Designing a minibinder against pyridoxamine 5'-phosphate oxidase

The target is a bacterial pyridoxamine 5'-phosphate oxidase, an enzyme that makes the active form of vitamin B6.

Target sequence: METPRDPTASNYEHAGKGLRRSDLDPDPIRQFGNWFTAAIEAGVRDVNAMSLATAGRDARPSVRIVLVKGFDQDGFIFFTNYESEKGKHLEANPYAALAFYWIELDRQIRISGKVKKTSRKESQIYFHSRPVGSQLSAWASRQSEIIDARRVLDARMAEMTERFQNKPVPLPPHWGGYRLKPDTMEFWQGRLNRLHDRFRYTRQQDDSWRIDRLAP

The site spans a helix carrying F36, T37 and I40, a strand region around K69 and F71, and a stretch running from K121 to V132. The binder is a helical protein of 94 residues.

Starting binder: MEEIKKLKKKVLEAIEELKKEVEKKGKSKRAIEQLDELKEMVEKMNEKQFKKMVDFIVFQLIRVLLAFGDLTEEDIKKIEKKMKELREEIEKEK

The predicted pose of the binder on its target:
């Protein structure tokens, strides 16, 4: 039987118990998966939304929200236009950072690592699994390009619809996946007293992970 | 709403069937773990989350299938078709 939730008691259940070293999985990908599943169970609205931070040659950071499409022991995957701002940054500087913020659980996850493009086979299968409208949109939109008005997009969409009418839509050479292979992953659990629990996994030379508690 | 519940059930059944095939081949303990994790995630999704996370679910399944390494071009086309059909059914619930 579920008891009525006191707003302060709800916060205490997650934040008051905190995050202990003994709670952590030795594999940070499994640890991420456990927290991802907990976020789903808690009803987080956009569980797979993450901030992606990139920087080009000028070292000036840029950030935007993207959706993680998958994760496994080899890292975190998202799909994008390779010619976008983030794509140009990653071409010049393949390092990036990710951040997940699940406010409902007072949790953050920060991930840093090196990014590589996924295989074209992987990108093609995923691309063709998407609705045709989404496939055409990938051809019509030059992400991050300055355009005069929305009607430019509508015209390009109509052009691509006509170009590929009654034909399979090919995978655009400028569209595909990136995989970030983490070298650090940090798990942050908020607490009411502001001495939050922070643990950072750091990849070692032998591909094992060292776990350190950090000051909040 | 009832269509999303039906589609969710179909996805869970498909994950379980794929898991049994992976087990029969005796190949990848990692693939089995990935399918168990995905199944748990899908089971716990509410209908709004399931609807919003179809891309994530589909891509996770594609990655498990690619990890088998035994897919013919025919198998790949079948997967693409089934995943497209799943997405189209979900779009009808808008």
């Amino acid at each position: 039987m579920e008891t009525p939730r006191d707003p302060t008691a709800s916060n205490y259940e997650h934040a008051g118990k905190g995050l202990r070293r003994s709670d952590l999985d030795p594999d940070p990908i499994r640890q991420f998966g456990n927290w991802f599943t907990a976020a789903i169970e808690a009803g987080v609205r956009d569980v797979n939304a993450m901030s992606l931070a990139t920087a080009g040659r000028d070292a000036r950071p840029s950030v935007r929200i993207v959706l993680v499409k998958g994760f496994d022991q080899d890292g975190f995957i998202f799909f994008t236009n390779y010619e976008s701002e983030k794509g140009k940054h990653l071409e010049a500087n393949p390092y990036a950072a990710l951040a997940f913020y699940w406010i409902e659980l007072d949790r953050q996850i920060r991930i840093s690592g090196k990014v590589k493009k996924t295989s074209r086979k992987e990108s093609q299968i995923y691309f063709h699994s998407r609705p045709v409208g989404s496939q055409l949109s990938a051809w019509a939109s030059r992400q991050s390009e300055i355009i005069d008005a929305r009607r430019v997009l509508d015209a390009r969409m109509a052009e691509m619809t006509e170009r590929f009418q009654n034909k399979p839509v090919p995978l655009p050479p400028h569209w595909g996946g990136y995989r970030l292979k983490p070298d650090t992953m940090e798990f942050w659990q908020g607490r009411l007293n502001r001495l939050h629990d922070r643990f950072r996994y750091t990849r070692q030379q032998d591909d094992s992970w060292r776990i350190d508690r950090l000051a909040p | 709403m009832e269509e999303i519940k039906k589609l969710k059930k179909k996805v869970l059944e498909a994950i379980e069937e794929l898991k049994k095939e992976v087990e029969k081949k005796g190949k990848s303990k990692r693939a089995i773990e990935q399918l168990d994790e995905l199944k748990e995630m899908v089971e716990k999704m509410n209908e709004k989350q399931f609807k919003k996370m179809v891309d994530f679910i589909v891509f996770q399944l594609i990655r498990v299938l690619l990890a088998f390494g035994d897919l013919t071009e025919e198998d790949i086309k079948k997967i693409e078709k089934k995943m497209k059909e799943l997405r189209e059914e979900i779009e009808k619930e808008k």

All structures and effects on binding here are computed, not measured in a laboratory. Swaps always name binder residues, and each mutant is built on and compared with the working design, the best so far.

1. Does M45R+N46H weaken or strengthen the association with the target? It is predicted to weaken it greatly. Both swaps sit in the loop before the binder's third helix. R45 still touches the target's I40, but brings a charge to a greasy partner, which may be costly. H46 loses a faint contact with the target's G43.

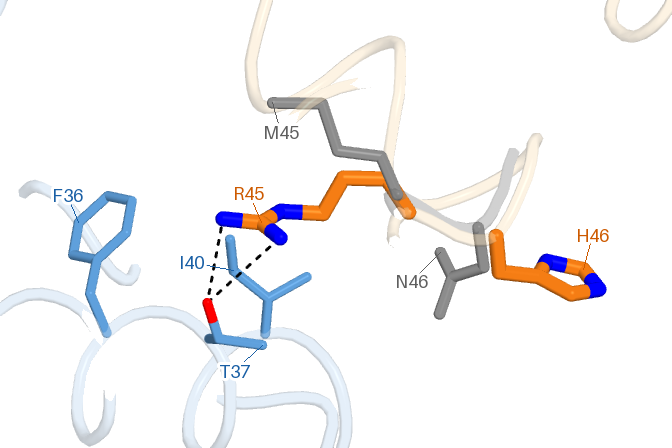
M45R+N46H near target F36, T37 and I40, with the old binder laid onto the new pose, old side chains gray, new ones orange and target residues blue. Each close-up shows one of several predicted models, with close polar atoms joined by dashes; the description keeps to bonds found in a majority of the models.

2. What happens to binding with M45F+D55H+E80R+R87L? Predicted binding gets much weaker. F45 still meets the target's I40, but H55 gives up the salt bridge to target K69 and lies against R130 and P131 instead. On the binder's fourth helix, R80 loses its packing on target I125, and L87 cannot hydrogen-bond to target S129. The blame cannot be divided among them.

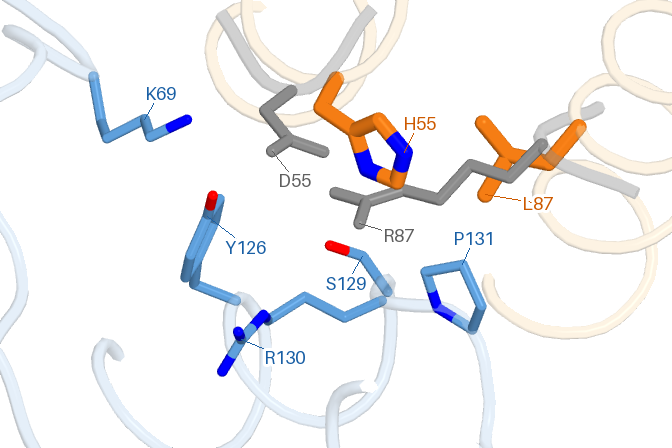
D55H and R87L with target K69, Y126, S129, R130 and P131.

3. Were the binder to carry M41Q+V54A+F59H+K84Q, how would it fare? It is predicted to fare better, and this becomes the working design. H59, on the third helix, keeps most of phenylalanine's packing and adds hydrogen bonds to the target's E122 and K69 backbone. Q41 bonds to target T37, Q84 reaches the backbone of target S129 and R130, and position 54 stays out of contact. Adding polar bonds while retaining packing plausibly explains the gain, though no swap is isolated.

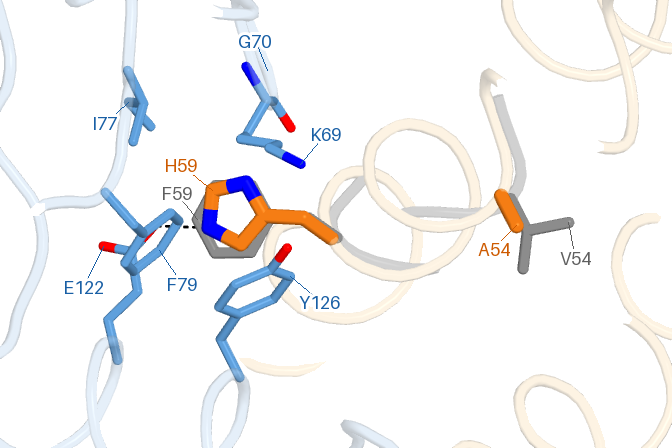
F59H and V54A with target K69, G70, I77, F79, E122 and Y126.

4. Is M45V+Q49L+H59S+Q60I worth synthesizing, judging by predicted affinity? No, it is predicted to bind worse. V45 still touches the target's I40, but the small S59 no longer reaches target I77, F79 or E122. L49 and I60 lack the amides with which the glutamines bonded to the target backbone, at I40 and V44 for the first and F71 for the second.

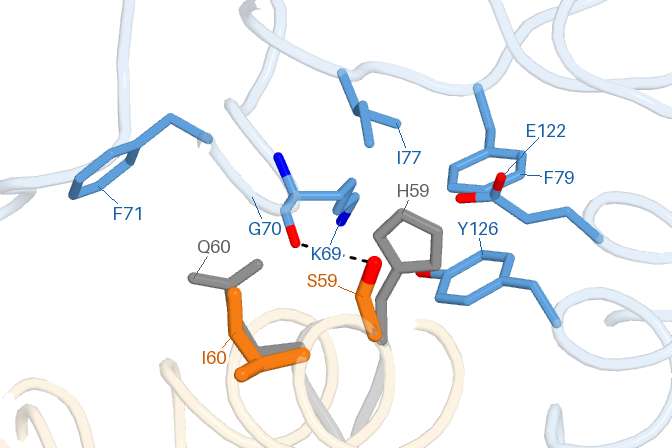
H59S and Q60I with target K69, G70, F71, I77, F79, E122 and Y126.

5. Does Q60F+R63H strengthen or weaken the association? The model says it weakens it. F60 loses the hydrogen bond to the target's F71 backbone and only grazes the surface. The shorter H63 trades a salt bridge with target D72 for a hydrogen bond and leaves target I77, suggesting that reach matters here.

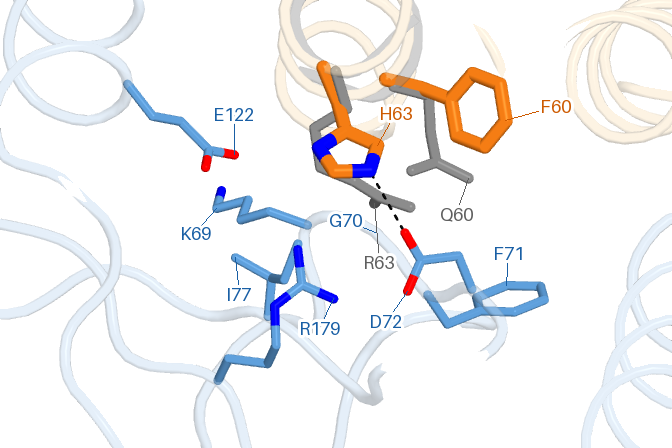
R63H and Q60F with target K69, G70, F71, D72, I77, E122 and R179.

6. What happens if we go with N46F+F56A+R63A+E88D? Predicted binding gets far weaker, and the model cannot place the binder reliably, so no new contacts can be read. Previously F56 lay against the target's F36 and K69 to F71, while R63 engaged target D72 and I77. Cutting both to alanine probably removes much of the central contact.

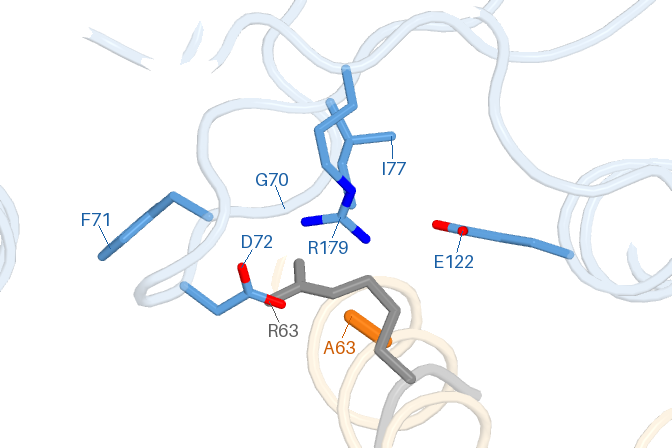
R63A with target G70, F71, D72, I77, E122 and R179.

7. How would a binder carrying E37D+K44A+D55E+R63N compare with the working design? It is expected to do worse. On the second helix, D37 falls short of the target's F71 and A44 loses the salt bridge to target E41. N63 gives up the bridge to target D72. E55 keeps its bridge to target K69 and adds a bond to Y126, so the three shortened side chains are the likelier culprits.

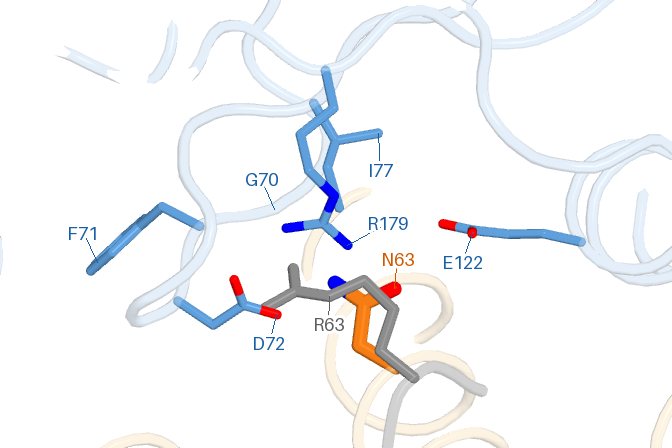
R63N with target G70, F71, D72, I77, E122 and R179.

8. Is Q34R+E37M+Q49W+F56W worth making if the goal is higher predicted affinity? No, its computed binding is weaker. R34 gains a salt bridge to the target's D72, M37 adds target G33, and W56 adds target V68. But W49 trades backbone hydrogen bonds for packing along the target's G43 to D46 loop, and binder Q41 loses its bond to target T37. The extra bulk may disturb the fit.

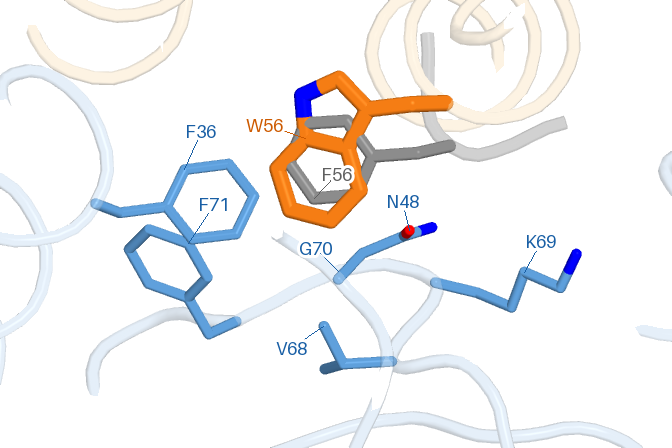
F56W with target F36, N48, V68, K69, G70 and F71.

9. Does Q34M+Q41H+E80K+E88I weaken or strengthen the association? It is expected to weaken it. H41 preserves the bond to the target's T37 and adds contact with F71. However, M34 and I88 make no lasting contact, and K80 leaves target H128 and only brushes I125. The loss may lie mainly along the binder's fourth helix.

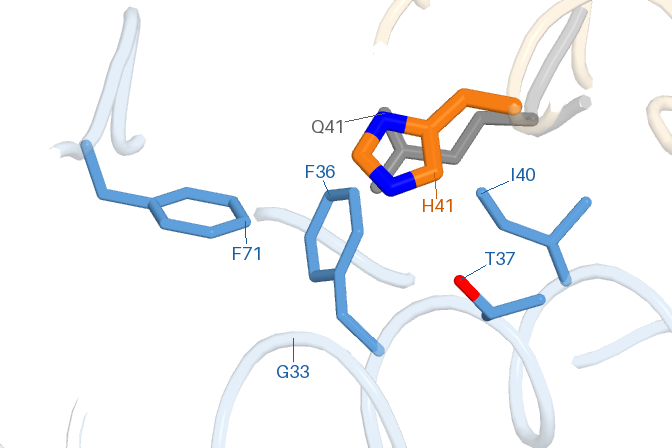
Q41H with target G33, F36, T37, I40 and F71.

10. What happens to binding with R87Q+E89R? It improves in the prediction, and this becomes the working design. R87 sat close to the target's R130, positive beside positive. Neutral Q87 removes that pairing, keeps contact with target P131 and bonds to the S129 backbone. Position 89 has no stable target contact either way, so R87Q is the likelier cause.

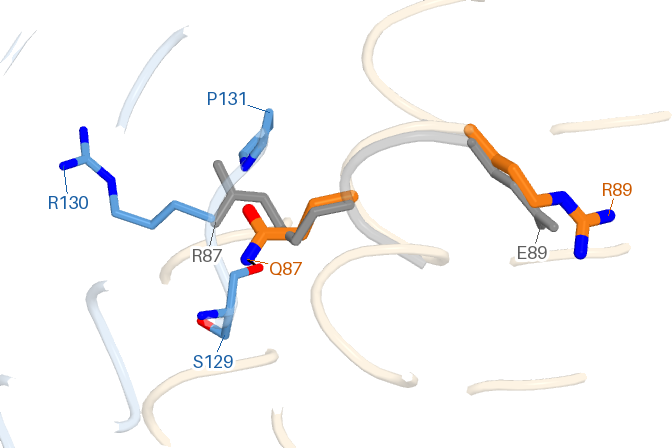
R87Q+E89R with target S129, R130 and P131.

11. Were the binder to carry E37K+Q41L+I76L+E80K, how would it fare? The prediction puts it below the working design. L41 packs as glutamine did but cannot bond to the target's T37. K37 takes over that bond while leaving target F71. L76 and K80 keep their predecessors' partners, so the contacts offer no clear explanation.

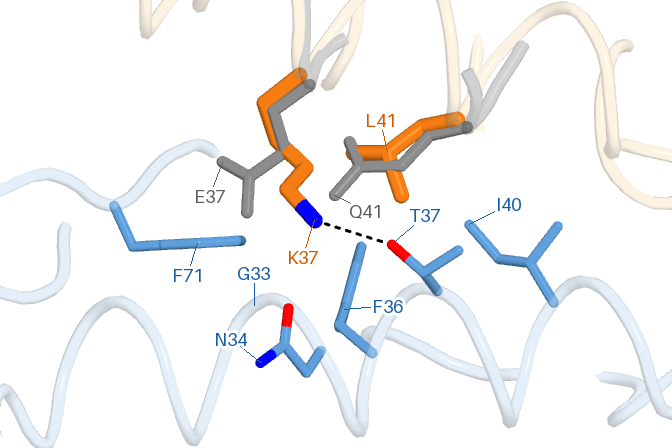
Q41L and E37K with target G33, N34, F36, T37, I40 and F71.

12. Is D55E+Q60S worth synthesizing for a gain in predicted affinity? Probably not, as predicted binding looks unchanged. The longer E55 bridges both K69 and R130 of the target and bonds to Y126. S60 loses the bond to the target's F71 backbone, and binder Q41 leaves target T37. Gains and losses may cancel, and the working design stays.

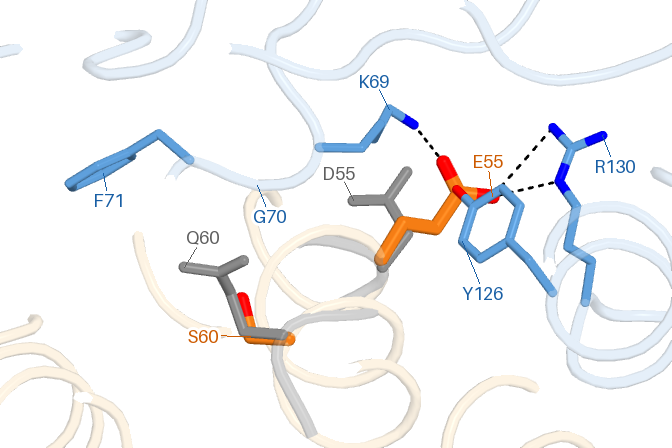
D55E+Q60S with target K69, G70, F71, Y126 and R130.

13. Does N46V+Q87P strengthen or weaken the association? It weakens it, by the model's estimate. V46 loses a marginal contact with the target's G43. P87 still touches target P131, but the bond from this position to the target's S129 backbone disappears, as does the one from binder Q84. Proline may distort the fourth helix.

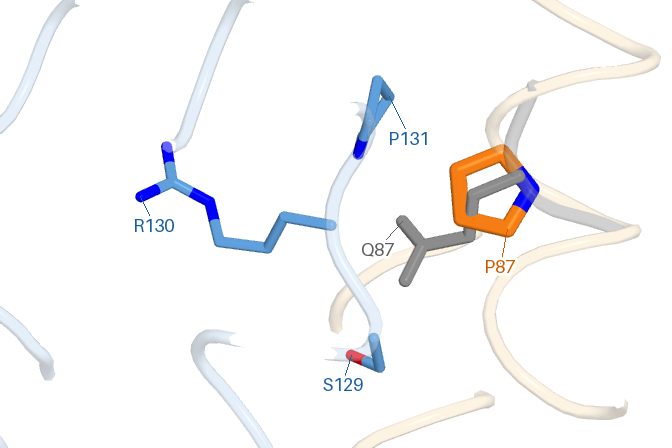
Q87P with target S129, R130 and P131.

14. What happens with Q34E+K48N+D55A+R63M? Predicted binding is roughly unchanged, so the working design stays. Positions 34 and 48 remain peripheral. A55 packs on the target's K69 and Y126 without a salt bridge. M63 drops the bridges to target D72 and E122 but lies along G70 to D72 and I77, so a long neutral chain can apparently substitute for arginine. Binder R30 also gains a bridge to target D72, which may compensate.

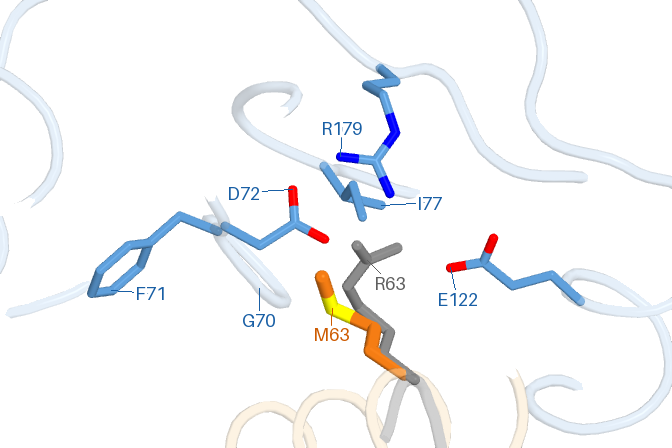
R63M with target G70, F71, D72, I77, E122 and R179.

15. How would a binder carrying M45H+D55L fare against the working design? It is predicted to fare far worse. H45 still touches the target's I40, but L55 leaves target K69 and Y126, and contacts along the binder's second helix rearrange. Since alanine was tolerated at 55, lost charge alone seems an unlikely cause. Leucine's bulk or the loss of methionine may matter more.

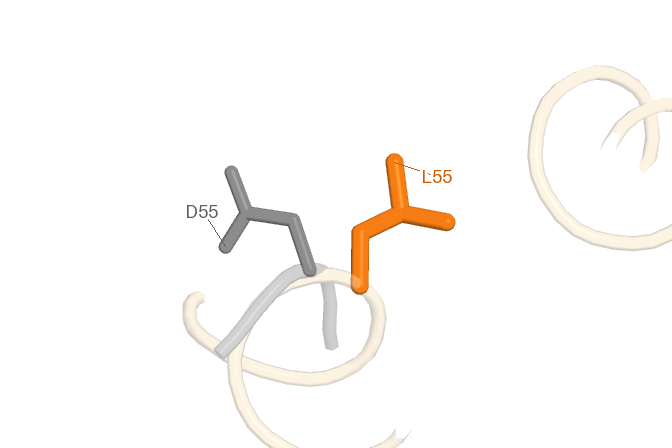
D55L, with the old binder laid onto the new pose and no target residue drawn.

The best design overall is mutant 10, which carries M41Q+V54A+F59H+K84Q+R87Q+E89R. It is predicted to bind better than the start, with a confidently modelled interface.

Final binder: MEEIKKLKKKVLEAIEELKKEVEKKGKSKRAIEQLDELKEQVEKMNEKQFKKMADFIVHQLIRVLLAFGDLTEEDIKKIEKKMQELQERIEKEK

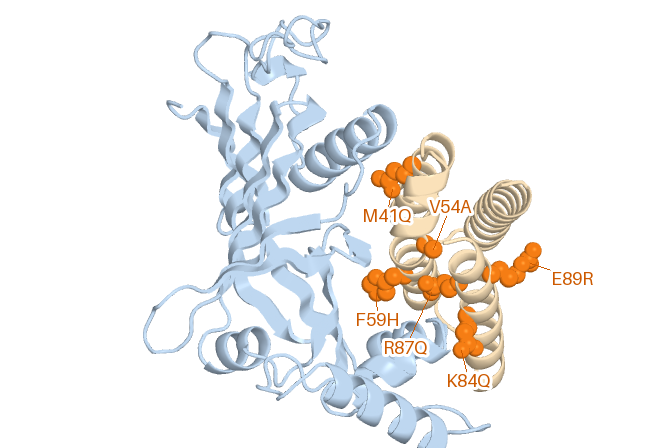
The final complex, with the target pale blue, the binder pale orange and side chains that differ from the start as orange spheres.

What does this target want? At the center, the predictions favor binder F56 against target F36 and F71, a ring that can hydrogen-bond at 59, and a long side chain, arginine or methionine, at 63. Position 55, facing target K69, accepts aspartate, glutamate or alanine. Glutamine is favored at 41 beside target T37, and at 49, 84 and 87, where the target exposes backbone. M45 is best kept against target I40, since every mutant replacing it fared worse.

The predictions disfavor short side chains at 63, bulky hydrophobic ones at 49 and 60, histidine or leucine at 55, positive charge at 80, and arginine or proline at 87. Because the swaps came in groups, each of these preferences is an inference.